# Nanobody mutants against the xylose activator XylR

The target is the xylose activator XylR (AraC family) from Enterobacterales, possibly just one domain of it.

Target sequence: MPAKAIKVEQVLDAVGISRSNLEKRFKEEVGETIHTVIHSEKLEKARSLLVSTSLSINEISQMCGYPSLQYFYSVFKKEYDVTPKEYRDRHSEVML

Starting nanobody, numbered sequentially rather than by an antibody scheme: EVQLVESGGGLVQAGGSLRLSCVASGISIGSYGRAWYRQPPGNERDWVATIIGDDTDYADSVKGRFTVSRDNAKNTLYLQMNSLEPEDTATYYCWDDRYSIWGQGTLVTVSS

A model of the two together, with the target as the first chain:
Amino acid sequence: MPAKAIKVEQVLDAVGISRSNLEKRFKEEVGETIHTVIHSEKLEKARSLLVSTSLSINEISQMCGYPSLQYFYSVFKKEYDVTPKEYRDRHSEVML
Amino acid sequence: EVQLVESGGGLVQAGGSLRLSCVASGISIGSYGRAWYRQPPGNERDWVATIIGDDTDYADSVKGRFTVSRDNAKNTLYLQMNSLEPEDTATYYCWDDRYSIWGQGTLVTVSS
Repeated sequence: MPAKAIKVEQVLDAVGISRSNLEKRFKEEVGETIHTVIHSEKLEKARSLLVSTSLSINEISQMCGYPSLQYFYSVFKKEYDVTPKEYRDRHSEVML
Repeated sequence: EVQLVESGGGLVQAGGSLRLSCVASGISIGSYGRAWYRQPPGNERDWVATIIGDDTDYADSVKGRFTVSRDNAKNTLYLQMNSLEPEDTATYYCWDDRYSIWGQGTLVTVSS
């Protein structure tokens, strides 16, 4: 995010539509729930930053909008089967 | 419409137990991640435990004493806290990854 600074609730309030209506319309148009897309985008951003930058894993976690470093480790490992550090160690050597 | 409400906090003596509940409304059952955090008086909010699917993870300070679980039929996340210490005194919050939302918190006070 910039999207972390803009929450779904802020959009709903600004345009005066219900969360149920927004979620239904989004799923109809995109084929995925809005949360699933946001979840995937946050993880892909984190993955990209791990391999392309020297930012600390904590900084990456914060930039991607996770509530804590520990939660980031949990969700990243669930998706990629390795920790963020292990992922970086395996891939970032290509980025010298 | 989407809310998390924590309950079960209160005053307990050191060595005692409490079970906290976090009831979600407006959210369907799923495997999205959920977590417990706590904010001790005068301190920053600290991670306590995470549950994603069947995988659980705990802060070192609570391992062996706290257990996170869920009941998907009741849309409820639990935190069982045993062998409580004064250092566990904090406001406890649940967090839901699906909507990136926090509950309002429930106060736990552990007296010596």

All structures and binding outcomes here come from computation, and none from experiment.

## 1. Y99H

The mutant modeled here is Y99H, and it appears to impair binding severely. In the template, the best design so far, Y99 of the binder's CDR3 lies against target R19 and E23 and hydrogen bonds to E23. Histidine is also aromatic and polar, but its shorter reach may not span that gap. The mutant has no reliable pose, so its contacts cannot confirm this. The starting design remains the template.

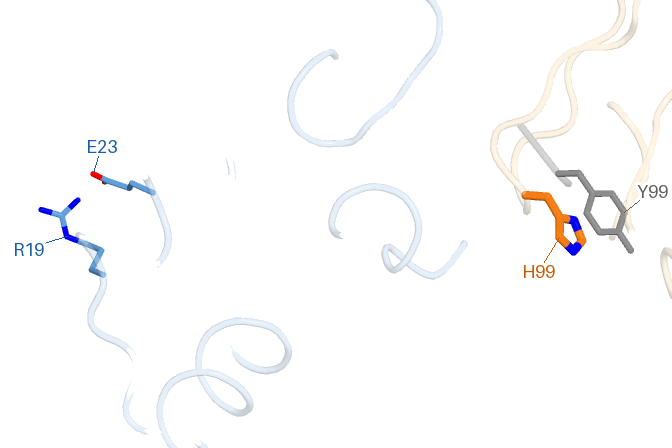
Y99H beside target R19 and E23, with the old side chain in gray, the new one in orange and target residues in blue. These views use one predicted model apiece and draw its polar contacts as dashes; the text follows the consensus of the predictions, so the two can differ.

## 2. I52L/Y99R/I101T

One would expect I52L/Y99R/I101T to bind far more weakly than the template. Binder I52, in CDR2, rests against target Y71, S74, V75 and K78, and leucine branches differently. In CDR3, arginine at 99 could pair with target E23 but would also approach the like-charged R19, while I101 has no lasting contact to lose. No dependable complex emerges, and the blame cannot be divided. All three mutations are dropped.

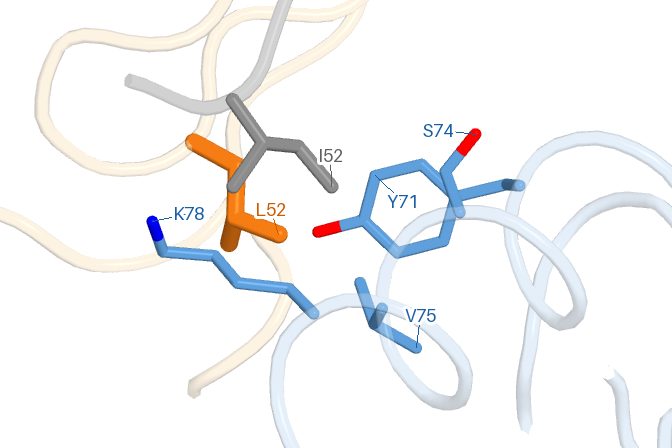
I52L with target Y71, S74, V75 and K78.

## 3. D55F/D97N/S100V

The predicted outcome of D55F/D97N/S100V for target engagement is a large loss. Phenylalanine cannot keep the salt bridge from CDR2 residue D55 to target K78. In CDR3, D97 hydrogen bonds to target Y71 and makes a backbone hydrogen bond with H35, while S100 only grazes target K42. Removing two negative charges near target lysines is a plausible cause, but the docking is too uncertain to tell. The template stays.

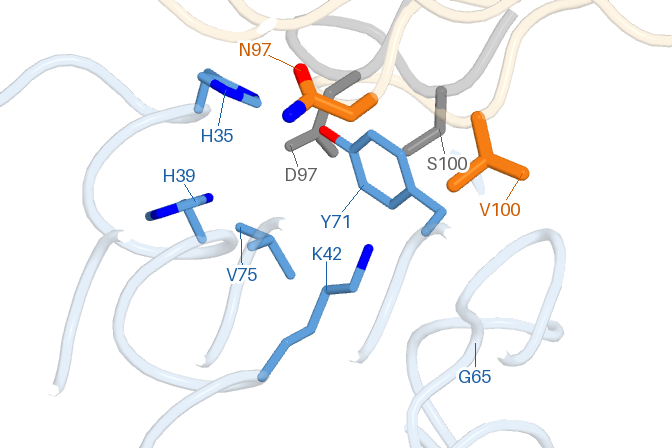
D97N and S100V, overlaid on the template's pose, near target H35, K42 and Y71.

## 4. R98L/Y99K

If R98L/Y99K goes ahead, the template is predicted to be the better binder. CDR3 residue R98 leans on target H35 and shares a backbone hydrogen bond with it, both of which leucine could in principle keep. Lysine at 99 replaces the ring beside target R19 and E23 with a flexible, charged chain. The mutant finds no convincing placement, either change could be responsible, and neither is kept.

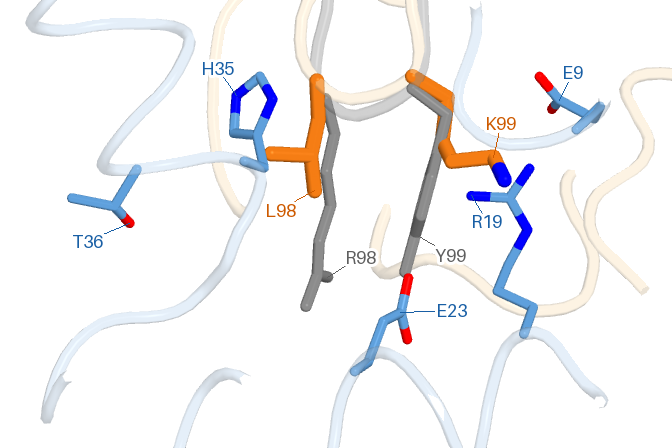
R98L and Y99K, overlaid on the template's pose, near target R19, E23 and H35.

## 5. G33E

Modeling G33E suggests that it badly impairs binding. Binder G33, in CDR1, just brushes target Y71. Glutamate puts bulk and charge where there was no side chain, so it may crowd the tyrosine or deny the loop a shape that glycine allows. Without a trustworthy pose, both remain inferences. Glycine is retained.

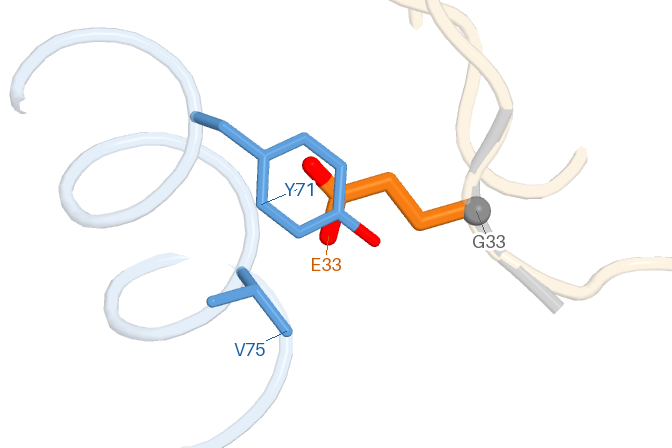
G33E, overlaid on the template's pose, beside target Y71 and V75.

## 6. Y32F/D97Q/S100D

Compared with the template, Y32F/D97Q/S100D is expected to bind much more weakly. CDR1 residue Y32, which sits against target H35, loses only its hydroxyl. Binder position 97 becomes longer and neutral beside target Y71, and position 100 gains a charge near target K42. The complex is poorly defined, so no single mutation can be judged, although this is another loss involving D97. The template is unchanged.

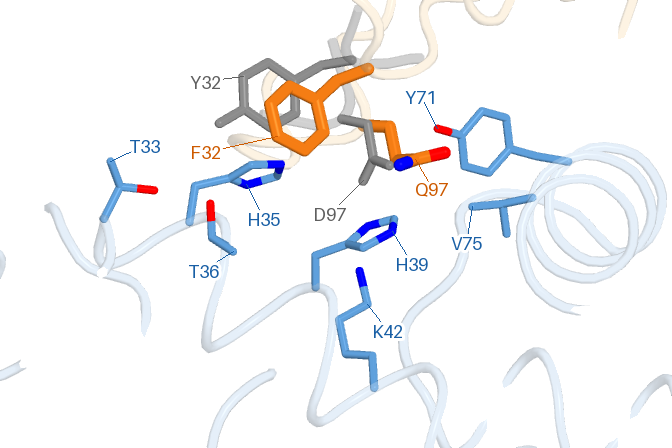
Y32F and D97Q, overlaid on the template's pose, with target H35, T36, H39 and Y71.

## 7. D97N

For D97N alone, the computed outcome is a large loss of engagement, with no credible pose. Asparagine is nearly the size of aspartate but is neutral, with a hydrogen bond donor in place of one accepting oxygen. The carboxylate itself therefore seems to matter, probably as a partner for the hydroxyl of target Y71 and a counter-charge to nearby K42. This change would suffice to explain mutant 3. D97 stays.

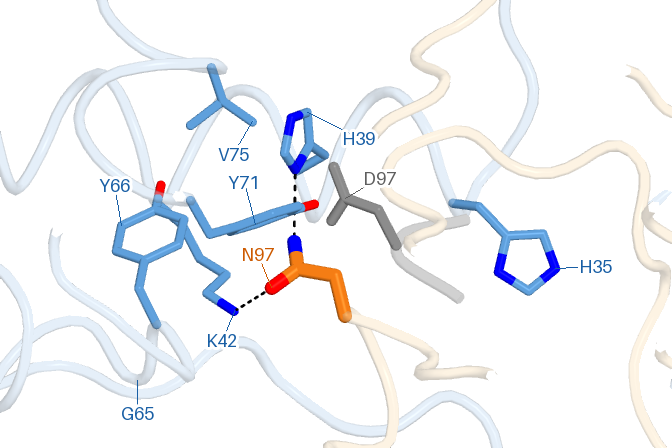
D97N among target H35, H39, K42 and Y71.

## 8. G33L/T50M/W95Y

With G33L/T50M/W95Y in place, the template is predicted to be by far the better binder. All three binder positions border target Y71: G33 grazes it, T50 in CDR2 presses against it, and W95 in CDR3 touches both it and target P67. Enlarging the first two while shrinking the third may spoil the fit around that ring. The model cannot place the mutant with confidence, and the set is discarded.

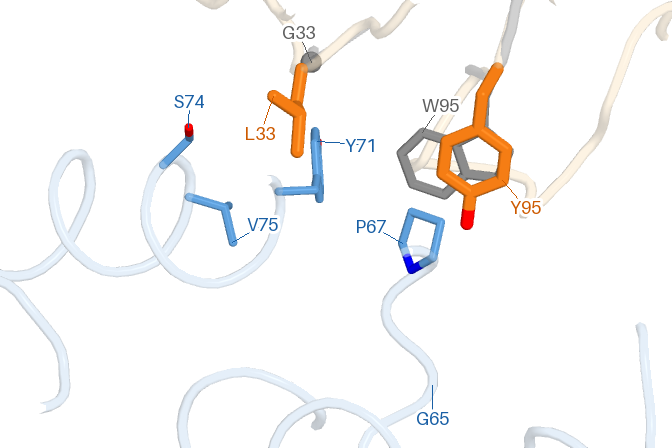
G33L and W95Y, overlaid on the template's pose, around target P67 and Y71.

## 9. I52V/Y99F

The next model carries I52V/Y99F, which appears to weaken binding greatly. Valine at binder position 52 offers one carbon less to the target patch of Y71, S74, V75 and K78. Phenylalanine at 99 lacks the hydroxyl for a hydrogen bond to target E23. Both changes are conservative, yet no stable docking is found, and their effects cannot be separated. The template stands.

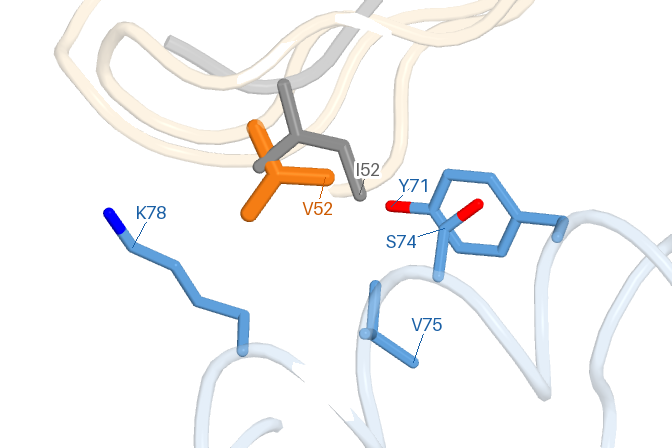
I52V with target Y71, S74, V75 and K78.

## 10. D97E/S100Q

One would expect D97E/S100Q to bind more weakly than the template. Glutamate keeps the charge at binder position 97 but carries it farther out, possibly disturbing the hydrogen bond to target Y71. Glutamine adds length at 100, near target K42. The pose is unreliable, so the cause stays open, but keeping an acid at 97 is evidently not enough in this pair. Neither mutation carries forward.

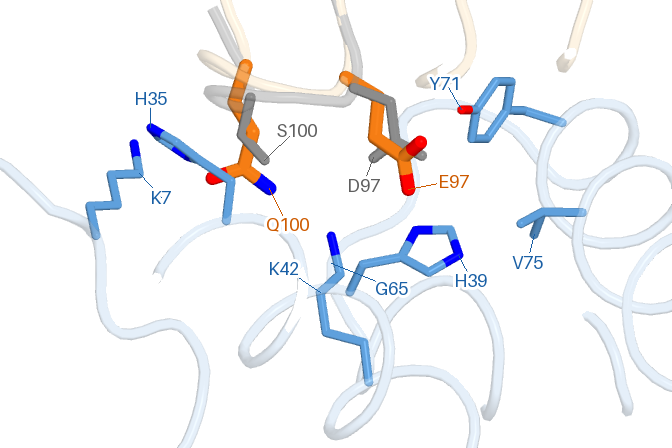
D97E and S100Q near target H35, H39, K42 and Y71.

## 11. Y99I

The predicted effect of Y99I on engagement is a large loss, again without a well-defined complex. Isoleucine offers target R19 no flat ring and target E23 no hydrogen bond. Histidine, arginine, lysine and phenylalanine have also appeared at this position in weaker mutants, though only histidine alone. Tyrosine's combination of ring, length and hydroxyl may be what this template needs, and it is kept.

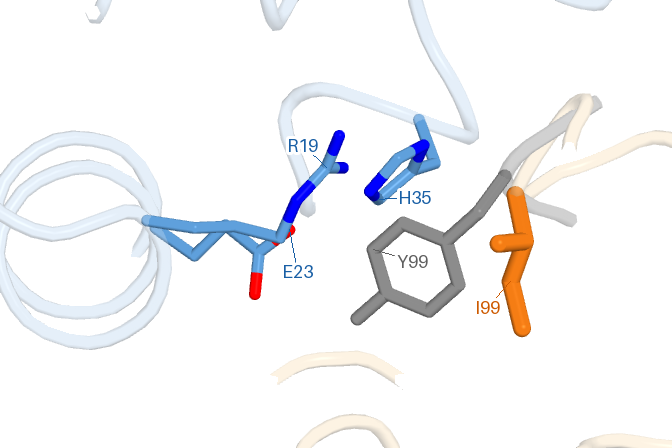
Y99I near target R19, E23 and H35.

## 12. Y32F

If Y32F goes ahead alone, the template is predicted to be outperformed. Binder Y32 lies against target H35, whereas F32 also reaches T36 and H39. Elsewhere, binder T50 gains contact with target S74. Without a hydroxyl to keep hydrated, the ring can probably settle more closely onto the target helix. The loss in mutant 6 thus likely came from D97Q, S100D or both. Y32F becomes the template.

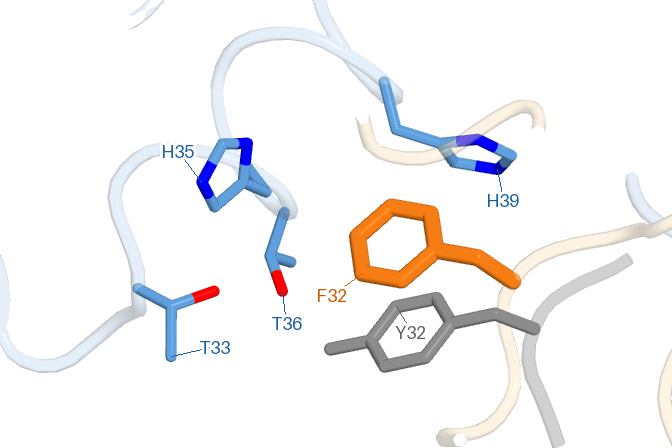
Y32F with target T33, H35, T36 and H39.

## 13. F32Y/D97N/R98L

The model of F32Y/D97N/R98L points to severely impaired binding. The hydroxyl returns at binder position 32, and leucine replaces the arginine against target H35. In the new template, binder D97 forms a salt bridge with target K42, which asparagine cannot make. No plausible complex results. Tyrosine at 32 and asparagine at 97 have each been unfavorable in isolation, so little is learned about R98L. The Y32F template remains.

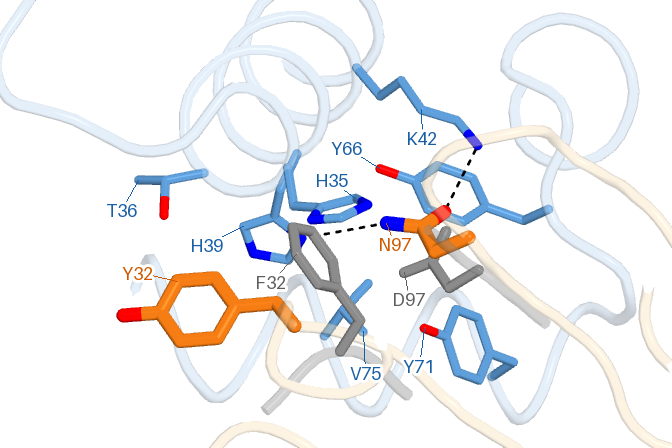
F32Y and D97N near target H35, H39, K42 and Y71.

## 14. I52L

I52L alone is expected to bind more weakly than the template. Binder L52 still meets target Y71, S74, V75 and K78. Around it, binder T50 loses target S74, binder A35 comes against target Y71, and binder Y99 hydrogen bonds to target H35. These exchanges do not clearly explain the loss, though isoleucine's branch near the backbone may fit the patch better. I52 is retained.

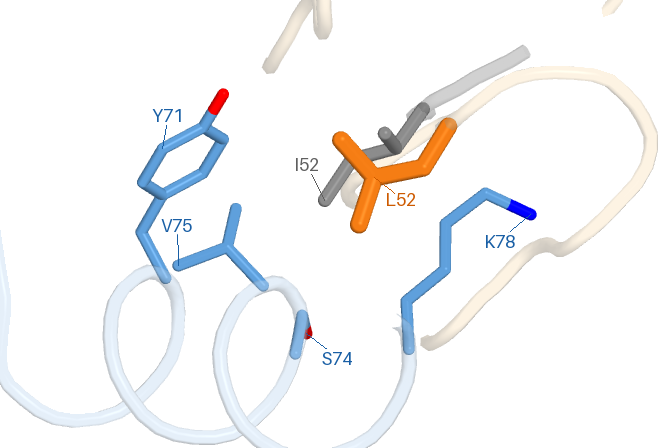
I52L with target Y71, S74, V75 and K78.

## 15. D97E/R98Y/S100D

The computed outcome of D97E/R98Y/S100D is a loss of engagement. Binder E97 keeps its contact and hydrogen bond with target Y71, but trades the K42 salt bridge for a hydrogen bond to H39. Binder Y98 lies against target H35 without the earlier backbone hydrogen bond. D100 finds no lasting partner, and binder T50 slips off target S74. The longer acid may shift CDR3, but no mutation is isolated. The template holds.

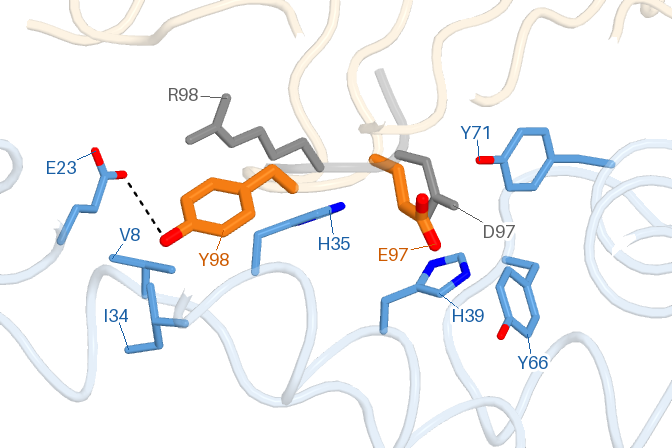
D97E and R98Y near target H35, H39 and Y71.

## 16. R34D/R98Y

With R34D/R98Y, the template is predicted to be surpassed. This time, with D97 intact, binder Y98 keeps both the contact and the backbone hydrogen bond with target H35, and adds a hydrogen bond to target T33. In CDR1, R34 has no persistent contact, and D34 only skims target Y71. The new bond may help, as may less positive charge facing a lysine-bearing surface, so the credit belongs to the pair. Both mutations enter the template.

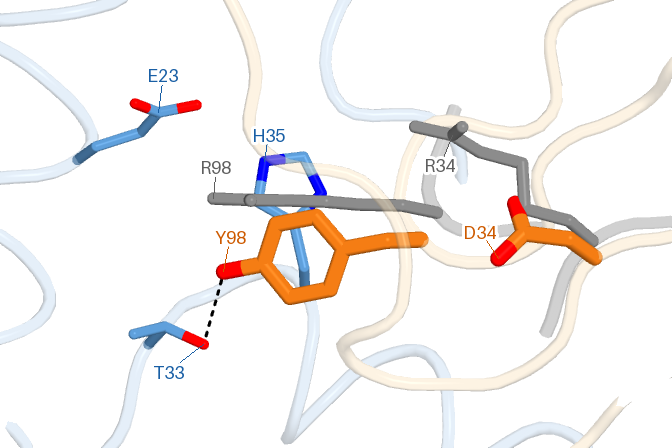
R34D and R98Y with target E23, T33 and H35.

## 17. F32V/T50S/G53D

Modeled next is F32V/T50S/G53D, and it appears to enhance binding. In CDR2, binder G53 has no regular partner, whereas D53 lies along target K78 and takes over the salt bridge from binder D55. S50 keeps touching target Y71, while V32 gives up target H35 and T36 and retains H39.

Binder Y98 now rests against target T36 and hydrogen bonds to it, perhaps using room freed by the smaller valine, and framework W47 gains target S68. The individual contributions are unresolved. All three mutations pass into the template.

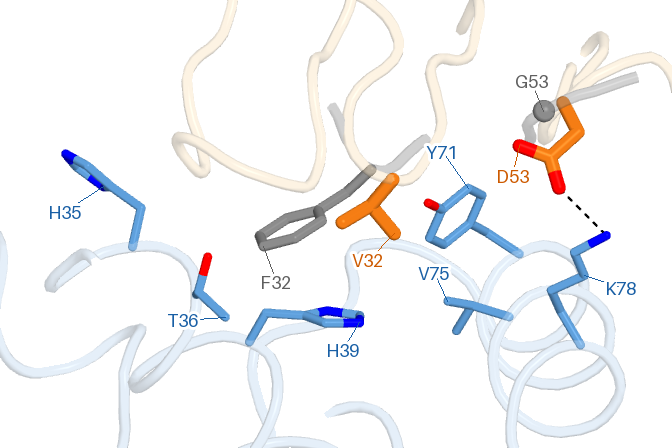
F32V and G53D with target H35, T36, H39 and K78.

## 18. V32F/D97E/S100D

One would expect V32F/D97E/S100D to bind about as tightly as the template. Binder F32 regains target T36 while Y98 loses it, suggesting that the two rings compete. E97 again exchanges target K42 for H39 while holding Y71, and D100 forms a salt bridge with target K7.

Binder G33 gains a backbone hydrogen bond to target Y71 and binder D57 a hydrogen bond to target S74, but W47 leaves target S68. Gains and losses seem to cancel, and the template is kept.

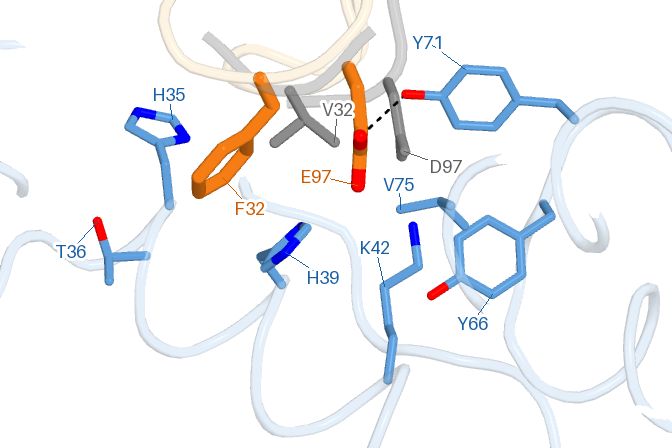
V32F and D97E near target T36, H39, K42 and Y71.

## The best design

Mutant 17 is the best overall and is predicted to bind far better than the start, with a confidently modeled interface. Relative to the start, it carries Y32V/R34D/T50S/G53D/R98Y.

Final sequence: EVQLVESGGGLVQAGGSLRLSCVASGISIGSVGDAWYRQPPGNERDWVASIIDDDTDYADSVKGRFTVSRDNAKNTLYLQMNSLEPEDTATYYCWDDYYSIWGQGTLVTVSS

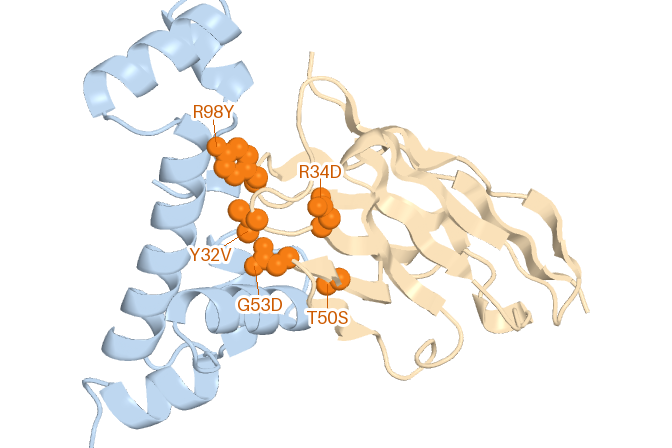
The whole final complex, with the target in pale blue, the binder in pale orange and side chains that differ from the start as orange spheres.

## What XylR wants from a binder

The predictions favor a close fit around target Y71, supplied by binder S50, I52, W95 and D97. Isoleucine is preferred to leucine at 52, and glycine to glutamate at 33. Beside this center, binder aromatics Y37, W47, W95 and W102 cover target P67, S68 and Q70, although none was varied alone.

Acids are favored opposite the target's lysines: binder D97 for K42 and D53 for K78. Every mutant with a neutral residue at 97 is predicted to bind far worse, and those with glutamate at best break even.

Along target T33, H35, T36 and H39, the models favor a nonpolar residue at binder position 32 and, in combination with D34, a hydrogen bonding tyrosine at 98. Binder Y99 ends up against target H35 rather than R19 and E23, and no mutant replacing it, all made on the starting design, holds up.

The predictions argue against neutralizing binder D97, replacing Y99, restoring the hydroxyl at 32, or adding bulk at 33 beside target Y71.